# Side-chain swaps in a nanobody against a Clostridium phospholipase C/D domain-containing protein

The target is a phospholipase C/D domain-containing protein from Clostridium.

Target sequence: MLYKTHLEIGENTFNTIEGRGRNLIDKKSFLKGNVLPDISPKYRLKKHGRKQFEEIIDEKVKELSRLSSDEIINHLGKEKFSIELGVICHFLCDFFSLPHDEEWGFKESVTLKHVLYEKKLHKVFSKDIIIKDSYKILGNSDYDVFFKNALKKYRDVYGHRNDLFFAMYLNNSVVRYVLESIEENDKINLSKEKHIAF

Starting nanobody, numbered sequentially along the chain: QVKLQESGGGLVQPGGSLRLSCASSVPLSDMLVTGWYRQAPGKQRELVAGIDFGGETDYADSVKGRFTISRDDAKNTVFLQMNSLTTEDTAVYYCNAYELEDLKLFEYWGQGTQVTVSS

Computed backbone of the complex, before any changes:
Amino acid sequence: MLYKTHLEIGENTFNTIEGRGRNLIDKKSFLKGNVLPDISPKYRLKKHGRKQFEEIIDEKVKELSRLSSDEIINHLGKEKFSIELGVICHFLCDFFSLPHDEEWGFKESVTLKHVLYEKKLHKVFSKDIIIKDSYKILGNSDYDVFFKNALKKYRDVYGHRNDLFFAMYLNNSVVRYVLESIEENDKINLSKEKHIAF
Amino acid sequence: QVKLQESGGGLVQPGGSLRLSCASSVPLSDMLVTGWYRQAPGKQRELVAGIDFGGETDYADSVKGRFTISRDDAKNTVFLQMNSLTTEDTAVYYCNAYELEDLKLFEYWGQGTQVTVSS
Repeated sequence: MLYKTHLEIGENTFNTIEGRGRNLIDKKSFLKGNVLPDISPKYRLKKHGRKQFEEIIDEKVKELSRLSSDEIINHLGKEKFSIELGVICHFLCDFFSLPHDEEWGFKESVTLKHVLYEKKLHKVFSKDIIIKDSYKILGNSDYDVFFKNALKKYRDVYGHRNDLFFAMYLNNSVVRYVLESIEENDKINLSKEKHIAF
Repeated sequence: QVKLQESGGGLVQPGGSLRLSCASSVPLSDMLVTGWYRQAPGKQRELVAGIDFGGETDYADSVKGRFTISRDDAKNTVFLQMNSLTTEDTAVYYCNAYELEDLKLFEYWGQGTQVTVSS
């Protein structure tokens, strides 16, 4: 996906965030995270296949979802949190904009077609496609089920507009999941503090 | 206009050391990533090392343990300390930086500095 498309999807995702969790995110840092994997040696010096995208997404979602607001504000920092969240969004977009299944050997067979596909994807986005929809996935193992179902739907339907819809829908849904998980962690921590106090 | 200026290249014997500097006309703290690339004659330009705006560093496998990237924000300068040099390190070394502003990604390059490792 072109870096401009990543930034535009990222801005849409940020603008759909509602509630107290929005205060944990610095917009500028979040957008930096959405392009960082295309330019950072941390990500550029490693090959990125479908398996590696899934591992990066899963690891970062789990890591961020166990944090509290206090840990973000006073230890990790809003900027670092926002960057990591943006990196998740970047790989979600690339994962669902791939023109092939992992069984097809993406890098060798479709390089020129991939570049042309990404350019067409960007042109479709400039038609003011705004997606506010998200899936609430908070709950036991709901994230894993959601992700598998989204993969299944993506394989069943192809097209530039469909890829944009799924990328934006997934970004909104995963960001919502992370922020709602943090809010739940805050409630647990507050309850523990009350039990400790006299 | 952002200007990157490399210095510190030269001729060195195998096993020797060099320190490259890249001076920036603007604060490097404004850059998303600053890094070093190199290009040997007849080869493609390759990423050697980078440092992000948070100070996290990463290296190509071919230089890990021998090269160290660092940044001095007060001097607006990024450094590449190169130790245990071999003839395979002979290349033009380029400083590079990326800046994100107003939903645009800007890419900046220096003019390059020659590093030659020969006995």

All structures and changes in binding described here are computed predictions, not measurements.

## Trial 1: Leu32Tyr

Modeling suggests that, with Leu32Tyr in CDR1, the binder loses much of its affinity for the target. The original leucine rests against the target's Lys32, Leu36 and Ile39, a surface of aliphatic side chains and the hydrocarbon stem of a lysine. With tyrosine, no reliable complex emerges, so there are no new contacts to inspect. A long, rigid ring may simply not fit here. Leucine stays.

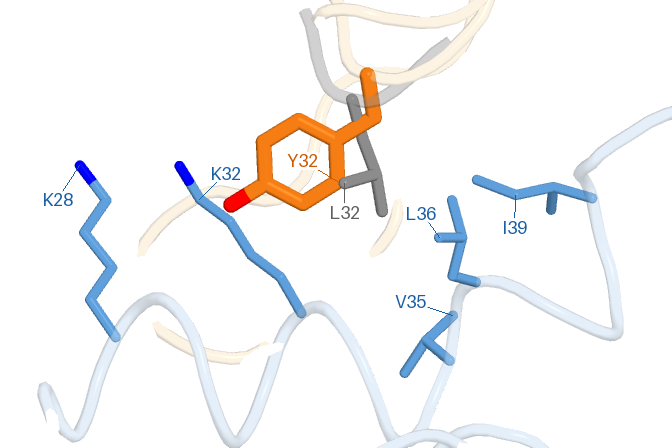
Leu32Tyr near the target's Lys32, Leu36 and Ile39, with the old side chain in gray, the new one in orange and target residues in blue. Each close-up shows one of several predicted models, with close polar atoms joined by dashes; the description keeps to bonds found in a majority of the models.

## Trial 2: Val33Met

Introduced into CDR1, Val33Met is a predicted setback for binding. Valine lies against the target's Ile39 and Ser40, and methionine reaches Pro41 as well. Elsewhere, however, the binder's Leu103 loses the target's Leu7, and its Leu105 loses Ile39. The longer side chain may shift how the nanobody sits, buying a local contact at the expense of CDR3. Valine is kept.

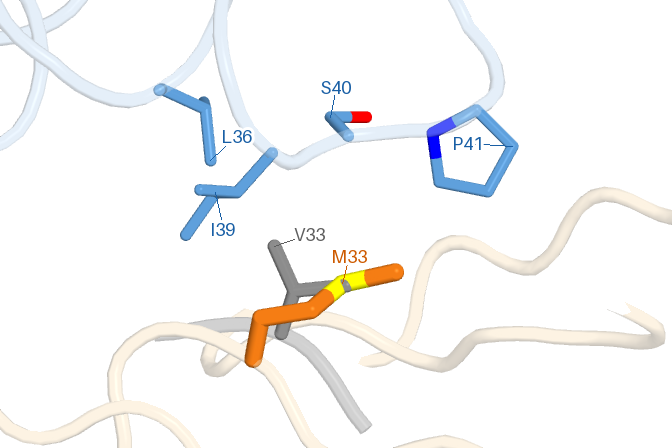
Val33Met beside the target's Ile39, Ser40 and Pro41.

## Trial 3: Tyr98Met

The Tyr98Met variant, set against the working design, is predicted to be a far weaker binder. In CDR3, the tyrosine leans on the target's Ile39, which the binder's Leu32, Val33 and Leu105 also touch. The methionine variant has no dependable modeled pose. A flexible chain probably cannot replace the broad, firm face of a ring in this cluster, and tyrosine remains.

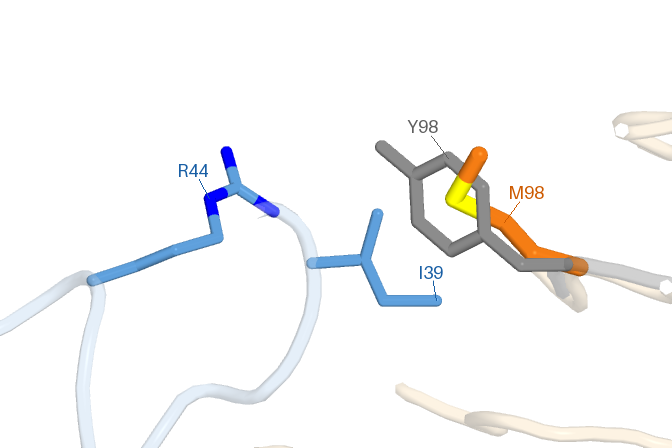
Tyr98Met with the target's Ile39 and Arg44.

## Trial 4: Leu105Phe

The computed affinity with Leu105Phe trails that of the working design. This CDR3 leucine nestles against the target's Tyr3 and Ile39. Phenylalanine is also hydrophobic, but it leaves the binder's placement uncertain. Shape is the likely problem, since a flat ring needs different room from a branched chain. The swap is dropped.

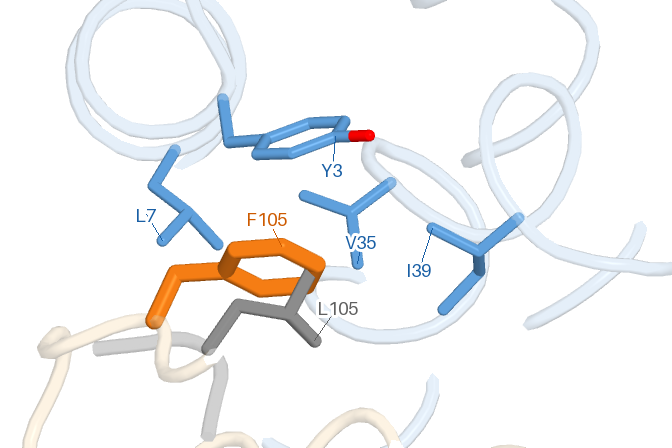
Leu105Phe near the target's Tyr3 and Ile39.

## Trial 5: Phe53Tyr

Modeling suggests that the binder gains affinity upon Phe53Tyr in CDR2. Phenylalanine touches the target's Lys32 and Ile83, while tyrosine keeps only Ile83. Over in CDR3, the backbone of the binder's Leu105 gains a hydrogen bond to the target's Tyr3.

The added hydroxyl shows no hydrogen bond of its own, so the local contacts do not explain the gain. It may suit the charged surroundings of Ile83, or help the whole binder settle differently. Tyr53 joins the working design.

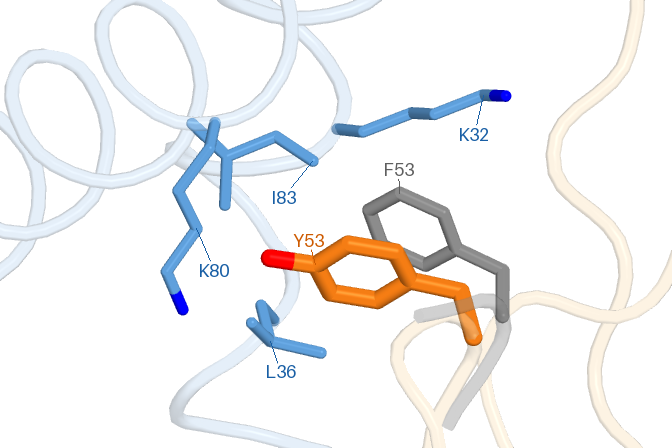
Phe53Tyr among the target's Lys32, Leu36, Lys80 and Ile83.

## Trial 6: Gly54Asp

Added next door in CDR2, Gly54Asp is a predicted improvement for binding. Glycine has no side chain and makes no lasting contact, whereas aspartate forms a salt bridge with the target's Lys80. The binder's Leu103 slips off the target's Leu7, but the new charge pair appears to outweigh that loss. The working design now carries both Tyr53 and Asp54.

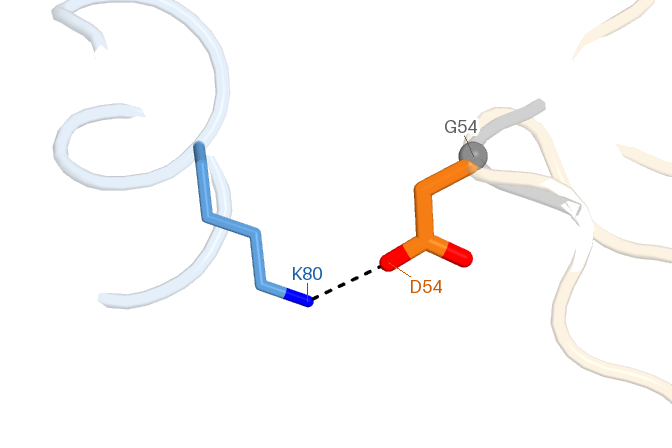
Gly54Asp with the target's Lys80.

## Trial 7: Glu101Asp

The Glu101Asp variant is modeled as binding about as well as the working design. This CDR3 glutamate forms a salt bridge with the target's Lys28. Aspartate, one methylene shorter, keeps the charge but makes no persistent contact. The bridge seems to add little, as is common when water competes for both charges. With nothing gained, Glu101 stays.

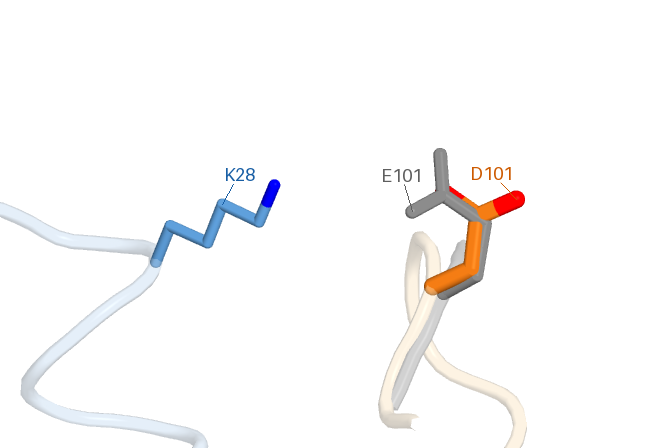
Glu101Asp with the target's Lys28.

## Trial 8: Val33Asp

The predicted affinity with Val33Asp falls far below that of the working design. In that design, the CDR1 valine sits against the target's Ile39, Ser40 and Pro41. Aspartate yields no trustworthy arrangement of the complex. Although similar in size, it would have to shed water on a largely nonpolar patch with no positive partner, which probably accounts for the loss. Valine stays.

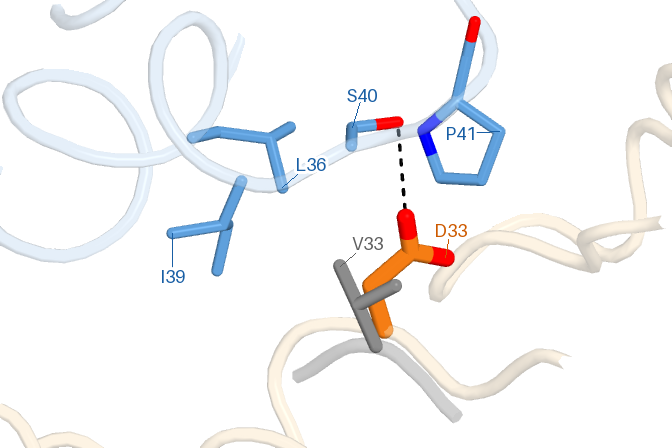
Val33Asp near the target's Leu36, Ile39, Ser40 and Pro41.

## Trial 9: Tyr59Val

Modeling suggests that the binder retains its affinity upon Tyr59Val. This CDR2 position only grazes the target's Leu45, whether it holds tyrosine or valine. Removing a whole ring can matter little when that ring hardly meets the target. The working design keeps Tyr59.

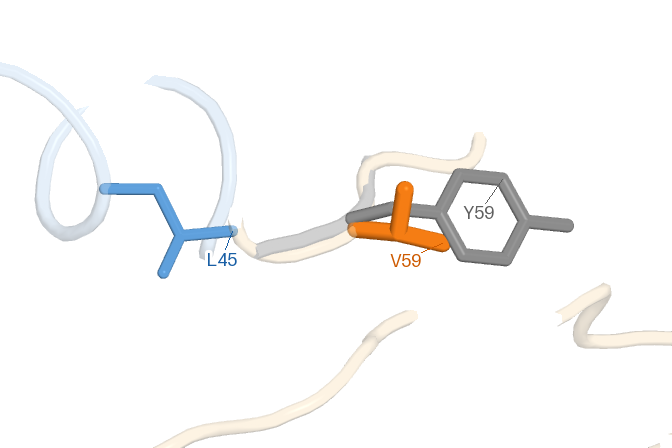
Tyr59Val with the target's Leu45.

## Trial 10: Val33Ala

In this binder, Val33Ala is expected to be a setback for binding. Alanine still touches the target's Ile39 but gives up valine's contacts with Ser40 and Pro41, probably leaving the space underfilled. Together with methionine and aspartate, this suggests that the CDR1 site selects for both size and nonpolar character. Valine again remains.

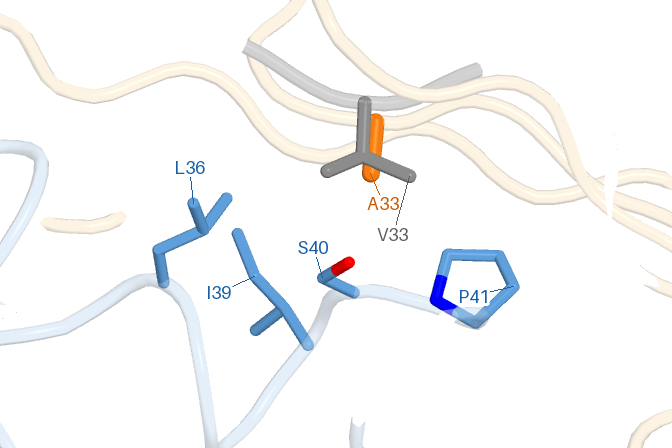
Val33Ala beside the target's Ile39, Ser40 and Pro41.

## Trial 11: Leu100Val

Set against the working design, the Leu100Val variant is predicted to be an equivalent binder. The CDR3 leucine spans the target's Leu7, Leu31 and Lys32, while the shorter valine reaches only Lys32. Meanwhile, the binder's Leu103 comes to rest on the target's Leu7, Glu11 and Leu31. One residue apparently covers the surface its neighbor vacates, which would explain the even result. Leu100 is retained.

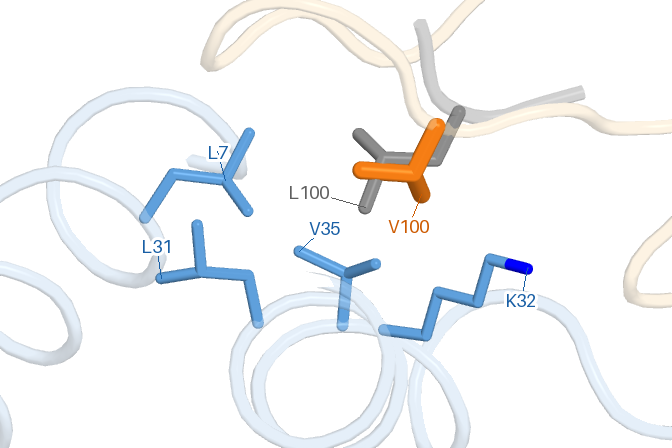
Leu100Val near the target's Leu7, Leu31 and Lys32.

## Trial 12: Tyr53Lys

The modeled affinity with Tyr53Lys trails that of the working design by a wide margin. In the working design, this CDR2 ring now lies against the target's Leu36 as well as Ile83. Lysine gives up that packing and puts a positive charge near the target's Lys32. The binder's Leu32 also loses its contact with Leu36. Repulsion and poorer nonpolar packing probably both contribute, and Tyr53 stays.

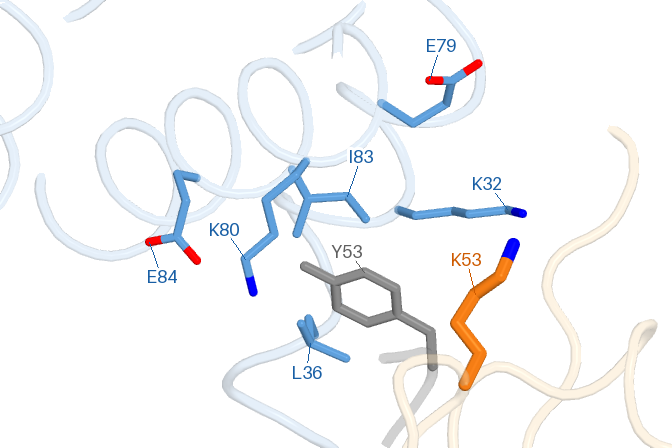
Tyr53Lys among the target's Lys32, Leu36 and Ile83.

## Trial 13: Leu103Val

Modeling suggests that the binder loses affinity upon Leu103Val in CDR3. Leucine only brushes the target's Tyr3, Leu7, Glu11 and Leu31. Valine brushes the same residues except Tyr3. So small a difference does not readily explain the loss, though valine's branch close to the backbone could alter the shape of the loop. Leucine is kept.

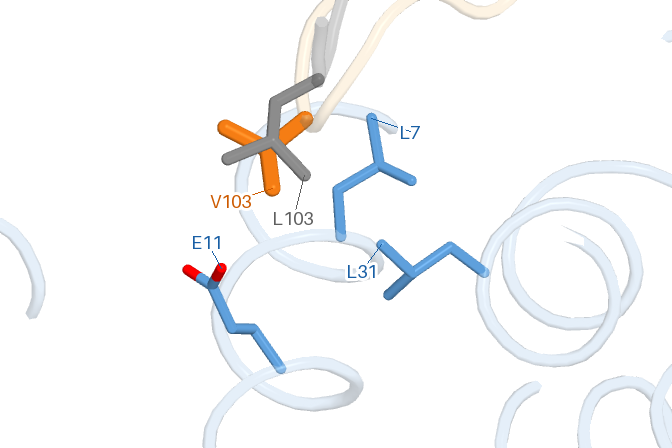
Leu103Val near the target's Leu7, Glu11 and Leu31.

## Trial 14: Tyr53Phe

Introduced into the working design, Tyr53Phe is a large predicted setback for binding. The swap restores the starting CDR2 residue, this time beside Asp54. Phenylalanine holds on to the target's Ile83 but lacks tyrosine's contact with Leu36.

The direction agrees with trial 5, but the effect is larger, so the hydroxyl's value may depend on its neighbors. The lost contact alone hardly explains that size. Tyr53 remains.

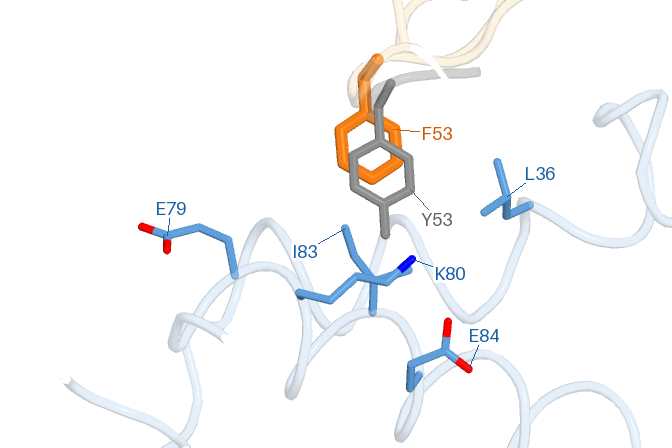
Tyr53Phe near the target's Leu36, Lys80 and Ile83.

## Trial 15: Tyr59Phe

The Tyr59Phe variant is expected to bind about as well as the working design. Either ring makes only glancing contact with the target's Leu45. As with valine at this CDR2 position, there seems to be little interaction to disturb. The same loss of a hydroxyl that is so costly in the models at position 53 goes unnoticed here. Tyr59 stays.

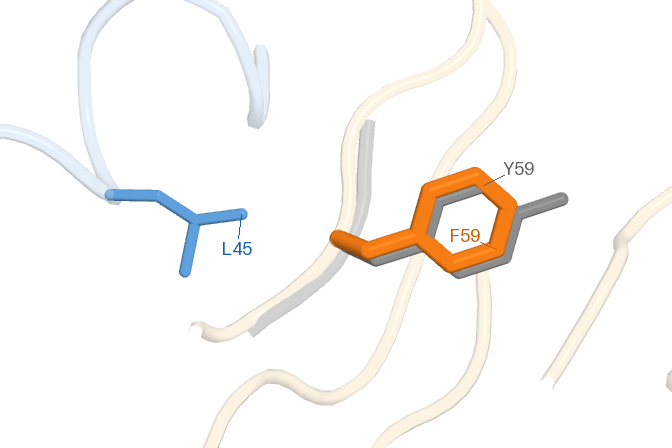
Tyr59Phe with the target's Leu45.

## Trial 16: Asp58Ala

The computed affinity with Asp58Ala roughly equals that of the working design. This CDR2 aspartate rests against the target's Pro41 and Lys42 without forming a salt bridge, and alanine keeps both contacts. The binder's framework Leu47 also picks up the target's Arg44. The carboxylate appears dispensable, but removing it brings no advantage, so Asp58 is retained.

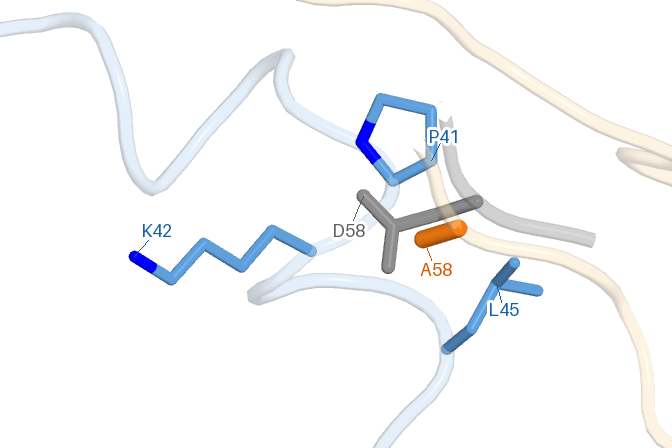
Asp58Ala beside the target's Pro41 and Lys42.

## Trial 17: Asp58Tyr

Modeling suggests that the binder keeps its affinity upon Asp58Tyr. Tyrosine, like aspartate, lies against the target's Pro41 and Lys42, although the binder's Glu56 loses its salt bridge to Lys42. Small, acidic and aromatic residues all fare alike at position 58, which suggests an open site with room to spare. The working design is unchanged.

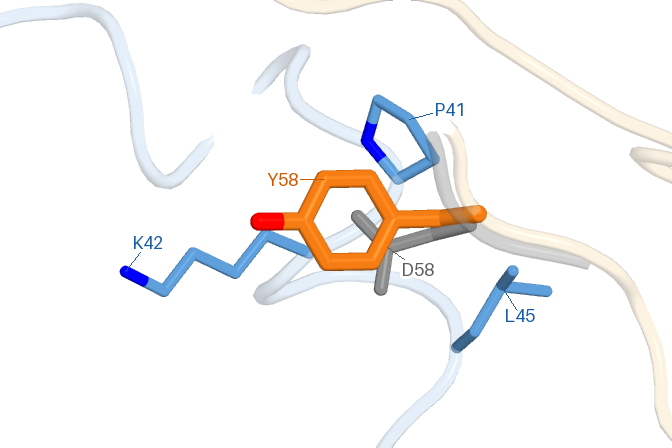
Asp58Tyr beside the target's Pro41 and Lys42.

## The final design

The best design carries Phe53Tyr+Gly54Asp, each adopted in its own trial. It is predicted to bind far better than the starting nanobody, and its interface is modeled with confidence.

Final sequence: QVKLQESGGGLVQPGGSLRLSCASSVPLSDMLVTGWYRQAPGKQRELVAGIDYDGETDYADSVKGRFTISRDDAKNTVFLQMNSLTTEDTAVYYCNAYELEDLKLFEYWGQGTQVTVSS

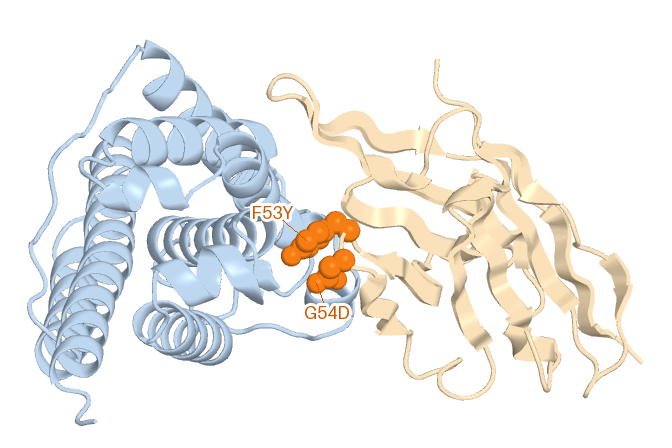
The whole final complex, with the target in pale blue, the binder in pale orange and the side chains that differ from the start as orange spheres.

## What this target wants from a binder

The predictions favor a closely fitted nonpolar cluster around the target's Ile39, supplied by the binder's Leu32, Val33, Tyr98 and Leu105. Every swap tried in this group lowers predicted affinity. Avoid the larger rings at 32 and 105, and keep the ring at 98. Position 33 needs a compact, branched, nonpolar side chain, with methionine apparently too long, alanine too small and aspartate too polar.

In CDR2, the predictions favor tyrosine at 53, against the target's Leu36 and Ile83, and aspartate at 54, paired with the target's Lys80. Avoid phenylalanine at 53, and avoid lysine, which brings a like charge close to the target's Lys32.

Near the target's Leu7 and Leu31, the models prefer leucine at binder position 103 despite its light contacts, while position 100 accepts leucine or valine. Binder positions 58 and 59 tolerate every swap tried, and the salt bridges from the binder's Glu56 and Glu101 can each be lost in variants with little predicted change. The framework's Tyr37 hydrogen-bonds to the target's Arg44, and its Leu47 rests on Pro41 and Leu45, but neither is varied here, so their importance remains untested.